Client: The target is a DGC domain protein from Methanocella: MGTNSSDGTIALLTCSSPSNAGRIAIRAAVTLLQFNPGRMEWAQLKQPIEDIEEVARSADKILIIDGCPTCCVEKKLGEMGMKADGHVIVTDLLGITKSMADIKGEEVRKVIEAIDRL
The starting antibody Fv is: VH: EVQLLESGGGVVQPGGSLRLSCAASGFTISYAIMNWVRQAPGRGLEWVSAIRFNNGNTYYADSVKGRFTISRDNSKNTLYLQMNSLRAEDTAVYYCAKIKLYYSDDDDDENKSYWGQGTLVTVSS VL: DIVMTQSPLSLPVTPGEPASISCRSSQSLPKTADEYLLDWYLQKPGQSPQLLIYLLSKRYSGVPDRFSGSGSGTDFTLKISRVEAEDVGVYYCMQRAHVPYTFGQGTRLEIK

This is the structural model for those sequences.
């Protein structure tokens, strides 16, 4: 179900928090877009709901990256009557605390690896 | 100390094949986006190919697609470029490069830019 | 493929004076947060390329503050506020917003 699962298009939805977890999610998305031209489209939680909904409804699969267990992205998707095909929670995956700490390349790389395996 | 050491360049006939190697030390190549970039004599830089960290997916410039194959051997920490069906326009210095991935706030080895010295490939009759 | 077009291709400069190099992409580069995936490289005579500016405007380690990058959409600029003799070489912009990554043709900076 990851980024290599089919010829279909993928919506990648992320939180937009300035925290370490949010920045990791955003950097993972930007990196994944580099390698998936024409196949992946990205929306952030801070965007108008109409834009998020358009990205989500136009794709064959929906993958989400939430920063923390509050799962703001998953909740937003649910409000639109939709369900993700894959879900990563950064703090759970990495075993880290949401904070304003600097982020490391390893953290972003691990999130991308998790997305690849969906 | 980080090094990228290219080898395998030489003179080859059109239609021939060569395999370039790039031995990396001081960082783990499977955690990087590793690239081949070439520069024809007196000309600019042209990106040729990349292999992505972890999953090893590969990407090619249209000018080489179907003829060149990038690969890596993680146990030897070595990047390769297999070049088949070579043409005169493939004549260039080929650089092995780790392109900076700005997705961390730290200056660690995964986030630094490194280029080798290059290896010359000449395709001539 | 995203085509990157640089101008000028040749840039003779008097030492101490400013220099400006333009890079234009064939399509708008995506902006993510405050970051364009647009880098600048310098290749000094006889050397391998070296990273100068990354993510549009961020100076790589050891790069003097007389170098700055800016731009948006399709139009990007590298500026050198006061050119020094050590700045001689060929400057390349490169987009890495999408594979295949692409370089501009290069701008040769020379001292008059």
């Amino acid at each position: 179900m990851g980024t290599n699962s089919s010829d279909g298009t993928i919506a990648l939805l992320t939180c937009s928090s300035p925290s370490n977890a949010g920045r990791i999610a955003i950097r993972a998305a930007v990196t994944l877009l580099q390698f998936n031209p024409g196949r992946m489209e990205w929306a952030q939680l801070k965007q108008p709901i109409e834009d998020i909904e358009e990205v989500a409804r136009s794709a064959d699969k929906i993958l989400i990256i939430d920063g923390c267990p509050t799962c703001c992205v998953e909740k937003k998707l649910g409000e639109m009557g939709m369900k993700a095909d894959g879900h990563v929670i950064v703090t759970d995956l990495l075993g880290i605390t949401k904070s304003m700490a600097d982020i490391k390349g390893e953290e972003v790389r691990k999130v991308i690896e998790a997305i690849d395996r969906l | 100390e980080v090094q990228l050491l290219e080898s395998g360049g030489g003179v080859v006939q059109p239609g021939g094949s060569l395999r370039l190697s790039c031995a990396a030390s001081g960082f783990t190549i499977s955690y990087a986006i590793m690239n081949w970039v070439r520069q024809a004599p007196g000309r600019g830089l042209e990106w040729v190919s990349a292999i992505r960290f972890n999953n090893g997916n590969t990407y090619y410039a249209d000018s080489v697609k179907g003829r060149f194959t990038i690969s890596r051997d993680n146990s030897k920490n070595t990047l390769y470029l297999q070049m088949n069906s070579l043409r005169a326009e493939d004549t260039a210095v080929y650089y092995c490069a780790k392109i900076k991935l700005y997705y961390s706030d730290d200056d660690d080895d995964e986030n630094k830019s490194y280029w080798g010295q290059g290896t010359l490939v000449t395709v001539s009759s | 493929d995203i085509v990157m077009t640089q101008s000028p291709l040749s840039l003779p400069v008097t030492p101490g004076e400013p220099a400006s190099i333009s890079c234009r992409s064939s399509q708008s580069l995506p902006k993510t947060a405050d970051e364009y995936l647009l880098d600048w490289y310098l290749q000094k005579p006889g050397q391998s390329p070296q990273l100068l500016i990354y993510l549009l405007s961020k100076r790589y380690s050891g790069v003097p503050d007389r170098f700055s990058g800016s731009g948006s959409g399709t139009d990007f600029t590298l500026k050198i506020s006061r050119v020094e003799a050590e700045d001689v070489g060929v400057y390349y912009c490169m987009q890495r917003a999408h594979v295949p990554y692409t370089f501009g043709q290069g701008t040769r900076l020379e001292i008059k």
Where does it sit?

Consultant: Mainly on helices bearing basic R23, R27 and R109 and hydrophobic V30, F35 and I112. Every structure and binding effect here is computed, not measured. H: and L: mark the antibody's heavy and light chains, numbered sequentially; unprefixed residues are the target's.

Client: The first step swaps H:E110→D, L:L37→Y, L:A97→F and L:H98→Q. Beforehand, H:E110 pairs with R109, L:L37 contacts V30 and Q34, L:A97 grazes L33 and Q34, and L:H98 meets P37.

Consultant: It ranks better and becomes the parent, the design later swaps build on. H:D110 keeps the salt bridge, L:Q98 keeps P37, and L:F97 only skims Q34. L:Y37 retains V30 and hydrogen-bonds to R27, plausibly contributing.

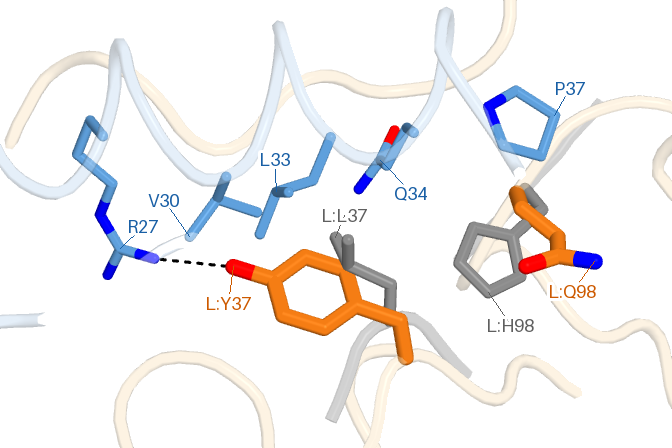
L:L37→Y and L:H98→Q near R27, V30, Q34 and P37, with old side chains gray, new ones orange and target residues blue. Only one of the repeated predictions is pictured each time, with dashes for its possible hydrogen bonds; the text follows the consensus of the predictions, so the two can differ.

Client: Next are H:Y59→W, H:D105→T, L:V99→M and L:Y101→M. H:Y59 touches F35, H:D105 engages R23 and the I103 backbone, L:V99 covers F35 and P37, and L:Y101 hydrogen-bonds to Q34.

Consultant: Predicted binding is reduced, so the parent stays. H:W59 still meets F35, but H:T105 and L:M101 lose contact, and L:M99 keeps only a backbone bond to Q34. Losing the charge pairing with R23 is one likely cost.

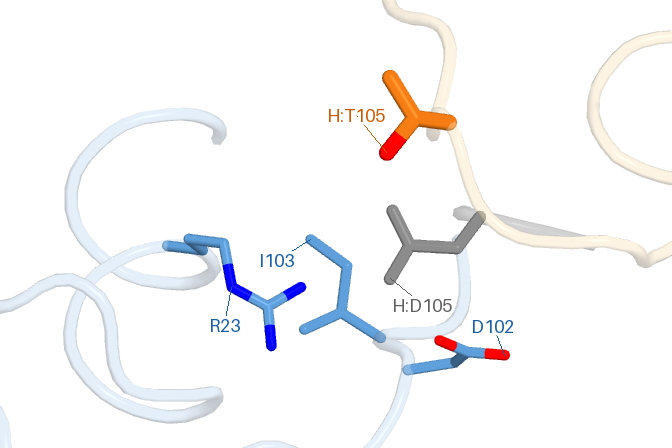
H:D105→T beside R23, D102 and I103.

Client: What about H:Y31→E and L:K31→Y? The tyrosine lies against R109; the lysine has no stable partner.

Consultant: This pair is expected to enhance affinity and is carried forward. H:E31 forms a salt bridge with R109, while L:Y31 spreads over V30, L33 and Q34. Complementary charge and newly covered nonpolar surface could both help.

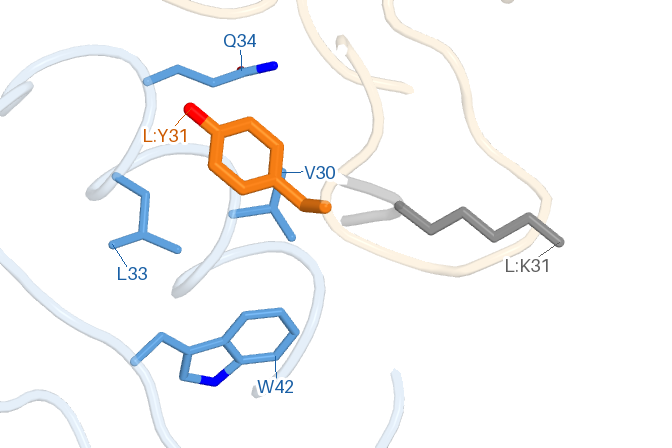
L:K31→Y beside V30, L33, Q34 and W42.

Client: And H:F53→Q with L:E35→Q? H:F53 rests on T31, R109 and I112, and L:E35 pairs with R27.

Consultant: That ranks far worse and is dropped. The complex cannot be modelled reliably, leaving new contacts unknown. Removing an aromatic ring and a charge together presumably undermines both contact areas.

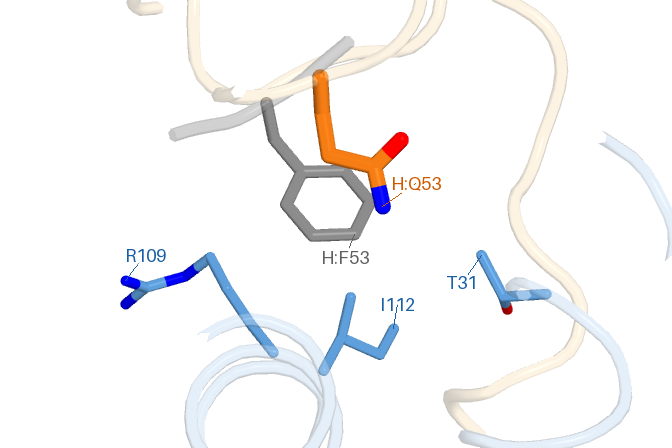
H:F53→Q with T31, R109 and I112.

Client: Now H:N55→H, H:L101→I, L:Y31→F and L:F97→K. H:N55 hydrogen-bonds to D116, L:Y31 covers V30, L33 and Q34, and H:L101 and L:F97 graze F35 and Q34 respectively.

Consultant: The result is inferior by the score and set aside. L:F31 preserves the packing, while H:I101 and L:K97 remain marginal. The D116 bond and H:E31's salt bridge disappear, which may explain the decline.

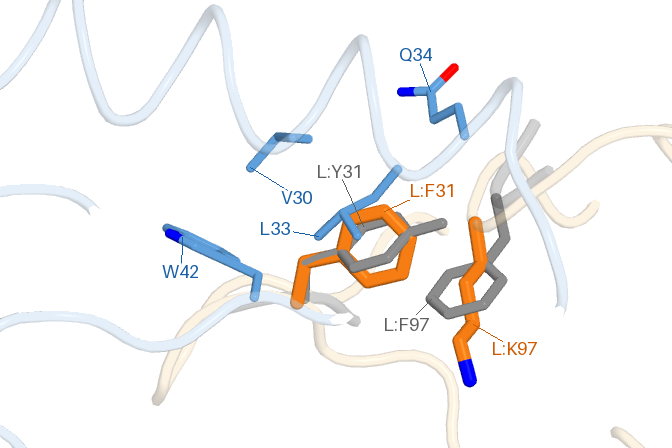
L:Y31→F and L:F97→K near V30, L33, Q34 and W42.

Client: Then H:R52→L, H:Y102→I and H:D106→T? H:R52 contacts F35 and pairs with D116, H:Y102 touches R109, and H:D106 skims I103 and K104.

Consultant: Predicted binding is improved, making this the parent. H:L52 keeps F35, H:I102 loses contact, and H:T106 stays peripheral. H:F53 trades T31 for E113, and H:E31 exchanges its R109 salt bridge for a backbone hydrogen bond. Leucine may suit nonpolar F35, but with the D116 bonds also gone, contacts don't readily explain the gain.

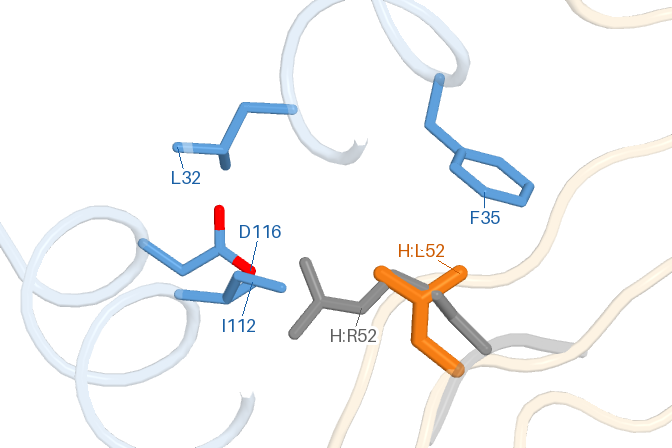
H:R52→L among L32, F35, I112 and D116.

Client: Consider H:L52→F, H:Y103→D, H:D108→T and L:Y31→H. The old residues respectively touch F35, lie along R27, graze G105, and cover V30, L33 and Q34.

Consultant: It ranks worse, leaving the parent in place. H:F52 adds T31 and I112, and H:D103 pairs with R27, but H:T108 and L:H31 make no lasting contact. Uncovering the V30 patch may outweigh the additions.

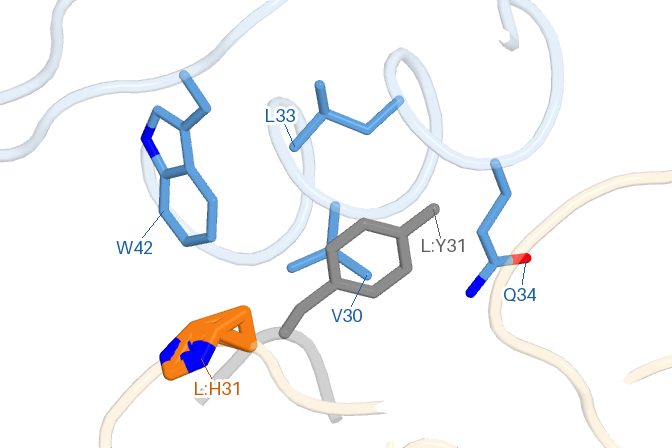
L:Y31→H near V30, L33, Q34 and W42.

Client: How do H:N57→K, L:T32→L and L:R96→N fare? H:N57 has no regular partner, L:T32 touches W42, and L:R96's backbone bonds to Q34.

Consultant: Predicted binding is essentially unchanged, and the parent stays. H:K57 finds no partner, and L:N96 keeps the backbone bond. L:L32 adds L33 while L:Y31 loses its packing, perhaps an even trade.

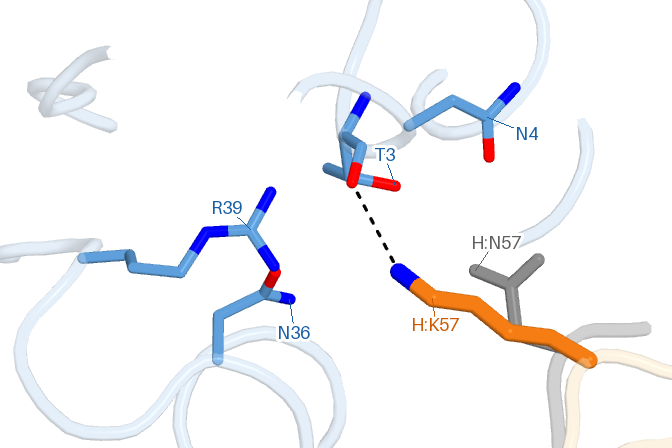
H:N57→K with T3, N4, N36 and R39.

Client: Suppose only H:N57→K and L:R96→N, replacing that unengaged asparagine and the arginine bonded to Q34?

Consultant: This ranks worse and isn't kept. Both new residues behave as before, but L:T32 loses W42, and L:Y31 leaves L33 and Q34 while bonding to R27. The comparison suggests L:T32→L offsets a cost of this pair.

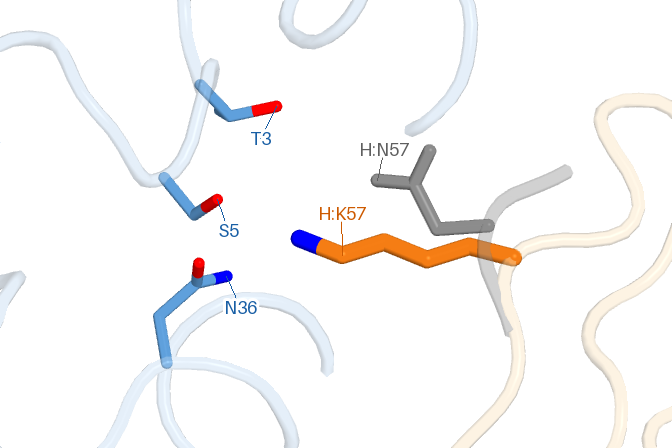
H:N57→K with T3, S5 and N36.

Client: Next, H:N54→D, H:N57→K and H:I99→L. Of the originals, only H:N54 holds the target, packing and hydrogen-bonding with E113.

Consultant: They are expected to reduce affinity and are discarded. H:K57 now reaches T3 and pairs with D116; H:L99 makes no contact. H:D54 loses the E113 bond, probably because aspartate lacks asparagine's hydrogen-donating amide.

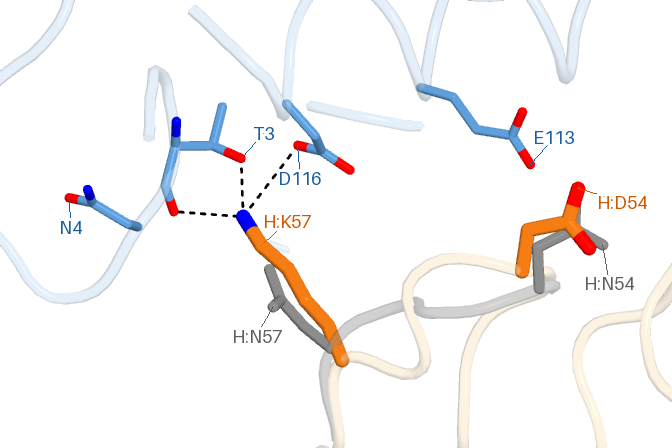
H:N57→K and H:N54→D near T3, N4, E113 and D116.

Client: What of H:N54→D with L:L56→A? The asparagine bonds to E113; the leucine has no steady contact.

Consultant: It is far inferior by the score, so the parent remains. H:D54 hardly reaches E113, and L:A56 is unengaged. L:Y31 loses L33 and Q34, and L:T32 loses W42, so L:L56 might support that neighbouring loop.

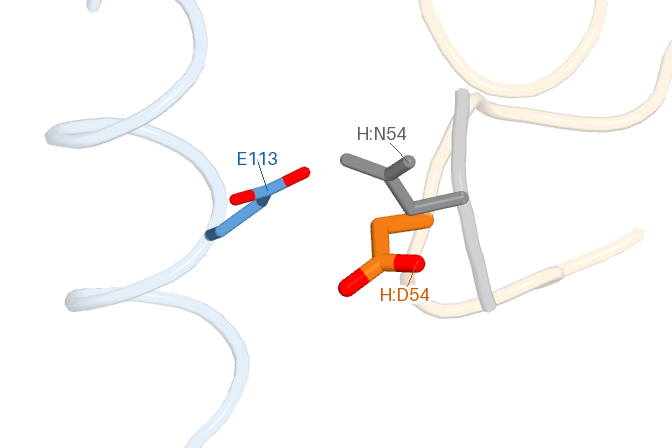
H:N54→D beside E113.

Client: And just H:N54→D with H:N57→K, replacing the E113 partner and the unengaged asparagine?

Consultant: Predicted binding is reduced, and neither is adopted. H:K57 bonds to T3 and D116 but approaches positive R39, while H:D54 sits against negative E113. Repulsion plausibly outweighs the new bonds.

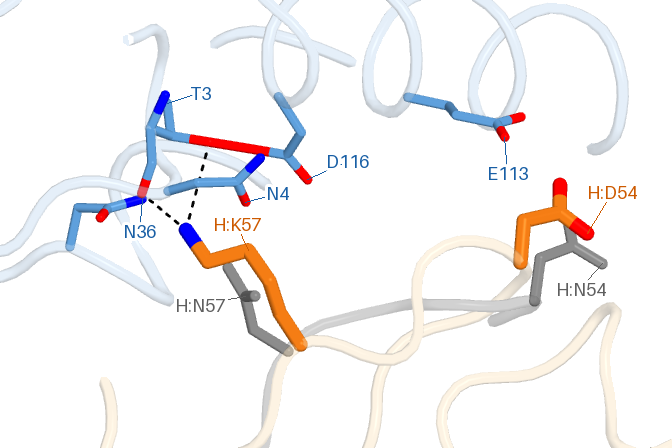
H:N57→K and H:N54→D with T3, N4, N36, E113 and D116.

Client: Take H:A32→Y, H:N54→D and L:R96→N. H:A32 has no stable contact, H:N54 bonds to E113, and L:R96's backbone bonds to Q34.

Consultant: The combination ranks far worse and is dropped. H:Y32 reaches R109 and L:N96 keeps its bond, but H:D54 faces both E113 and D116. L:E35's salt bridge and some L:Y31 packing vanish. Aspartate seems ill-suited to this acidic patch, though it never appears as a lone swap.

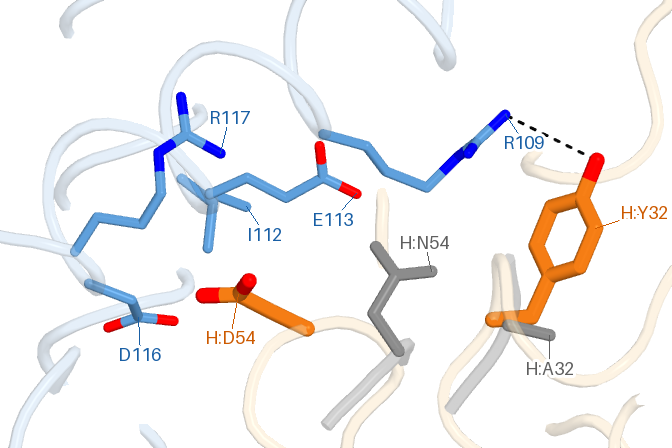
H:N54→D and H:A32→Y near R109, E113 and D116, with the old binder laid onto the new pose.

Client: What about H:Y103→H, H:S104→D and L:V99→F? H:Y103 lies along R27, H:S104 skims I103 through G105, and L:V99 contacts F35, P37 and Q34's backbone.

Consultant: Predicted binding is greatly reduced; the parent stands. H:H103 keeps R27, H:D104 only brushes it, and L:F99 merely grazes Q34. H:D105 also loses a bond to I103. Phenylalanine may be too bulky for valine's place.

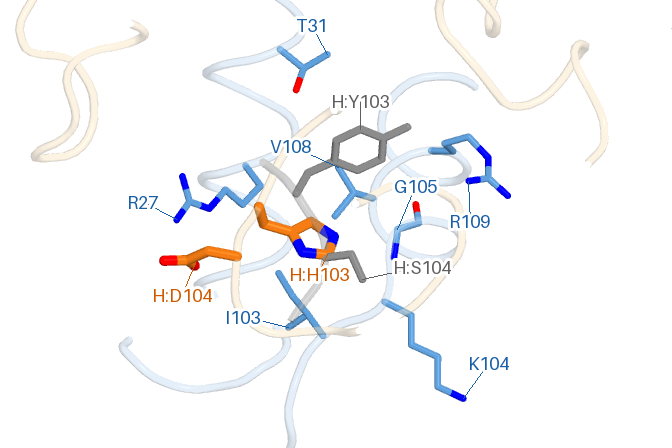
H:Y103→H and H:S104→D near R27, I103, K104 and G105.

Client: Which design is best overall?

Consultant: The sixth step's, which includes the first and third steps' swaps. It ranks far better than the start, with a confidently predicted interface: VH: EVQLLESGGGVVQPGGSLRLSCAASGFTISEAIMNWVRQAPGRGLEWVSAILFNNGNTYYADSVKGRFTISRDNSKNTLYLQMNSLRAEDTAVYYCAKIKLIYSDTDDDDNKSYWGQGTLVTVSS VL: DIVMTQSPLSLPVTPGEPASISCRSSQSLPYTADEYYLDWYLQKPGQSPQLLIYLLSKRYSGVPDRFSGSGSGTDFTLKISRVEAEDVGVYYCMQRFQVPYTFGQGTRLEIK

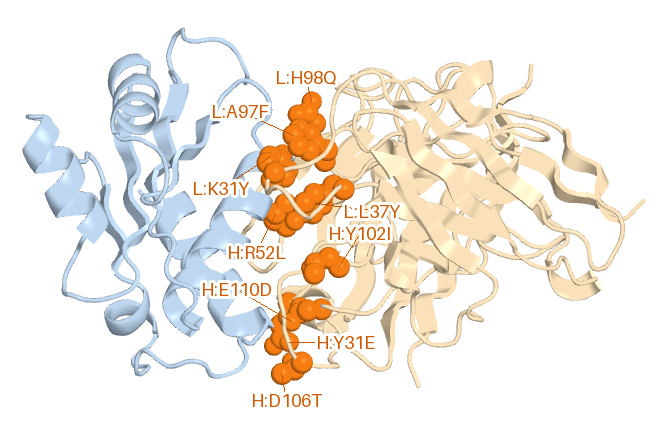
The final complex, target pale blue and binder pale orange, with side chains that differ from the start as orange spheres.

Client: What does this target want from a binder?

Consultant: Judging from grouped swaps, the predictions favor acids facing its arginines: H:D105 at R23, L:E35 at R27 and H:D110 at R109. They favor aromatics at H:F53 against I112, H:Y103 along R27, and L:Y31 and L:Y37 around V30. F35 suits nonpolar packing from H:I33, H:L52, H:Y59 and compact L:V99, while E113 suits the neutral donor H:N54. They disfavor an acid at H:54, larger side chains at L:99, histidine at L:31, and stripping away those charges or rings.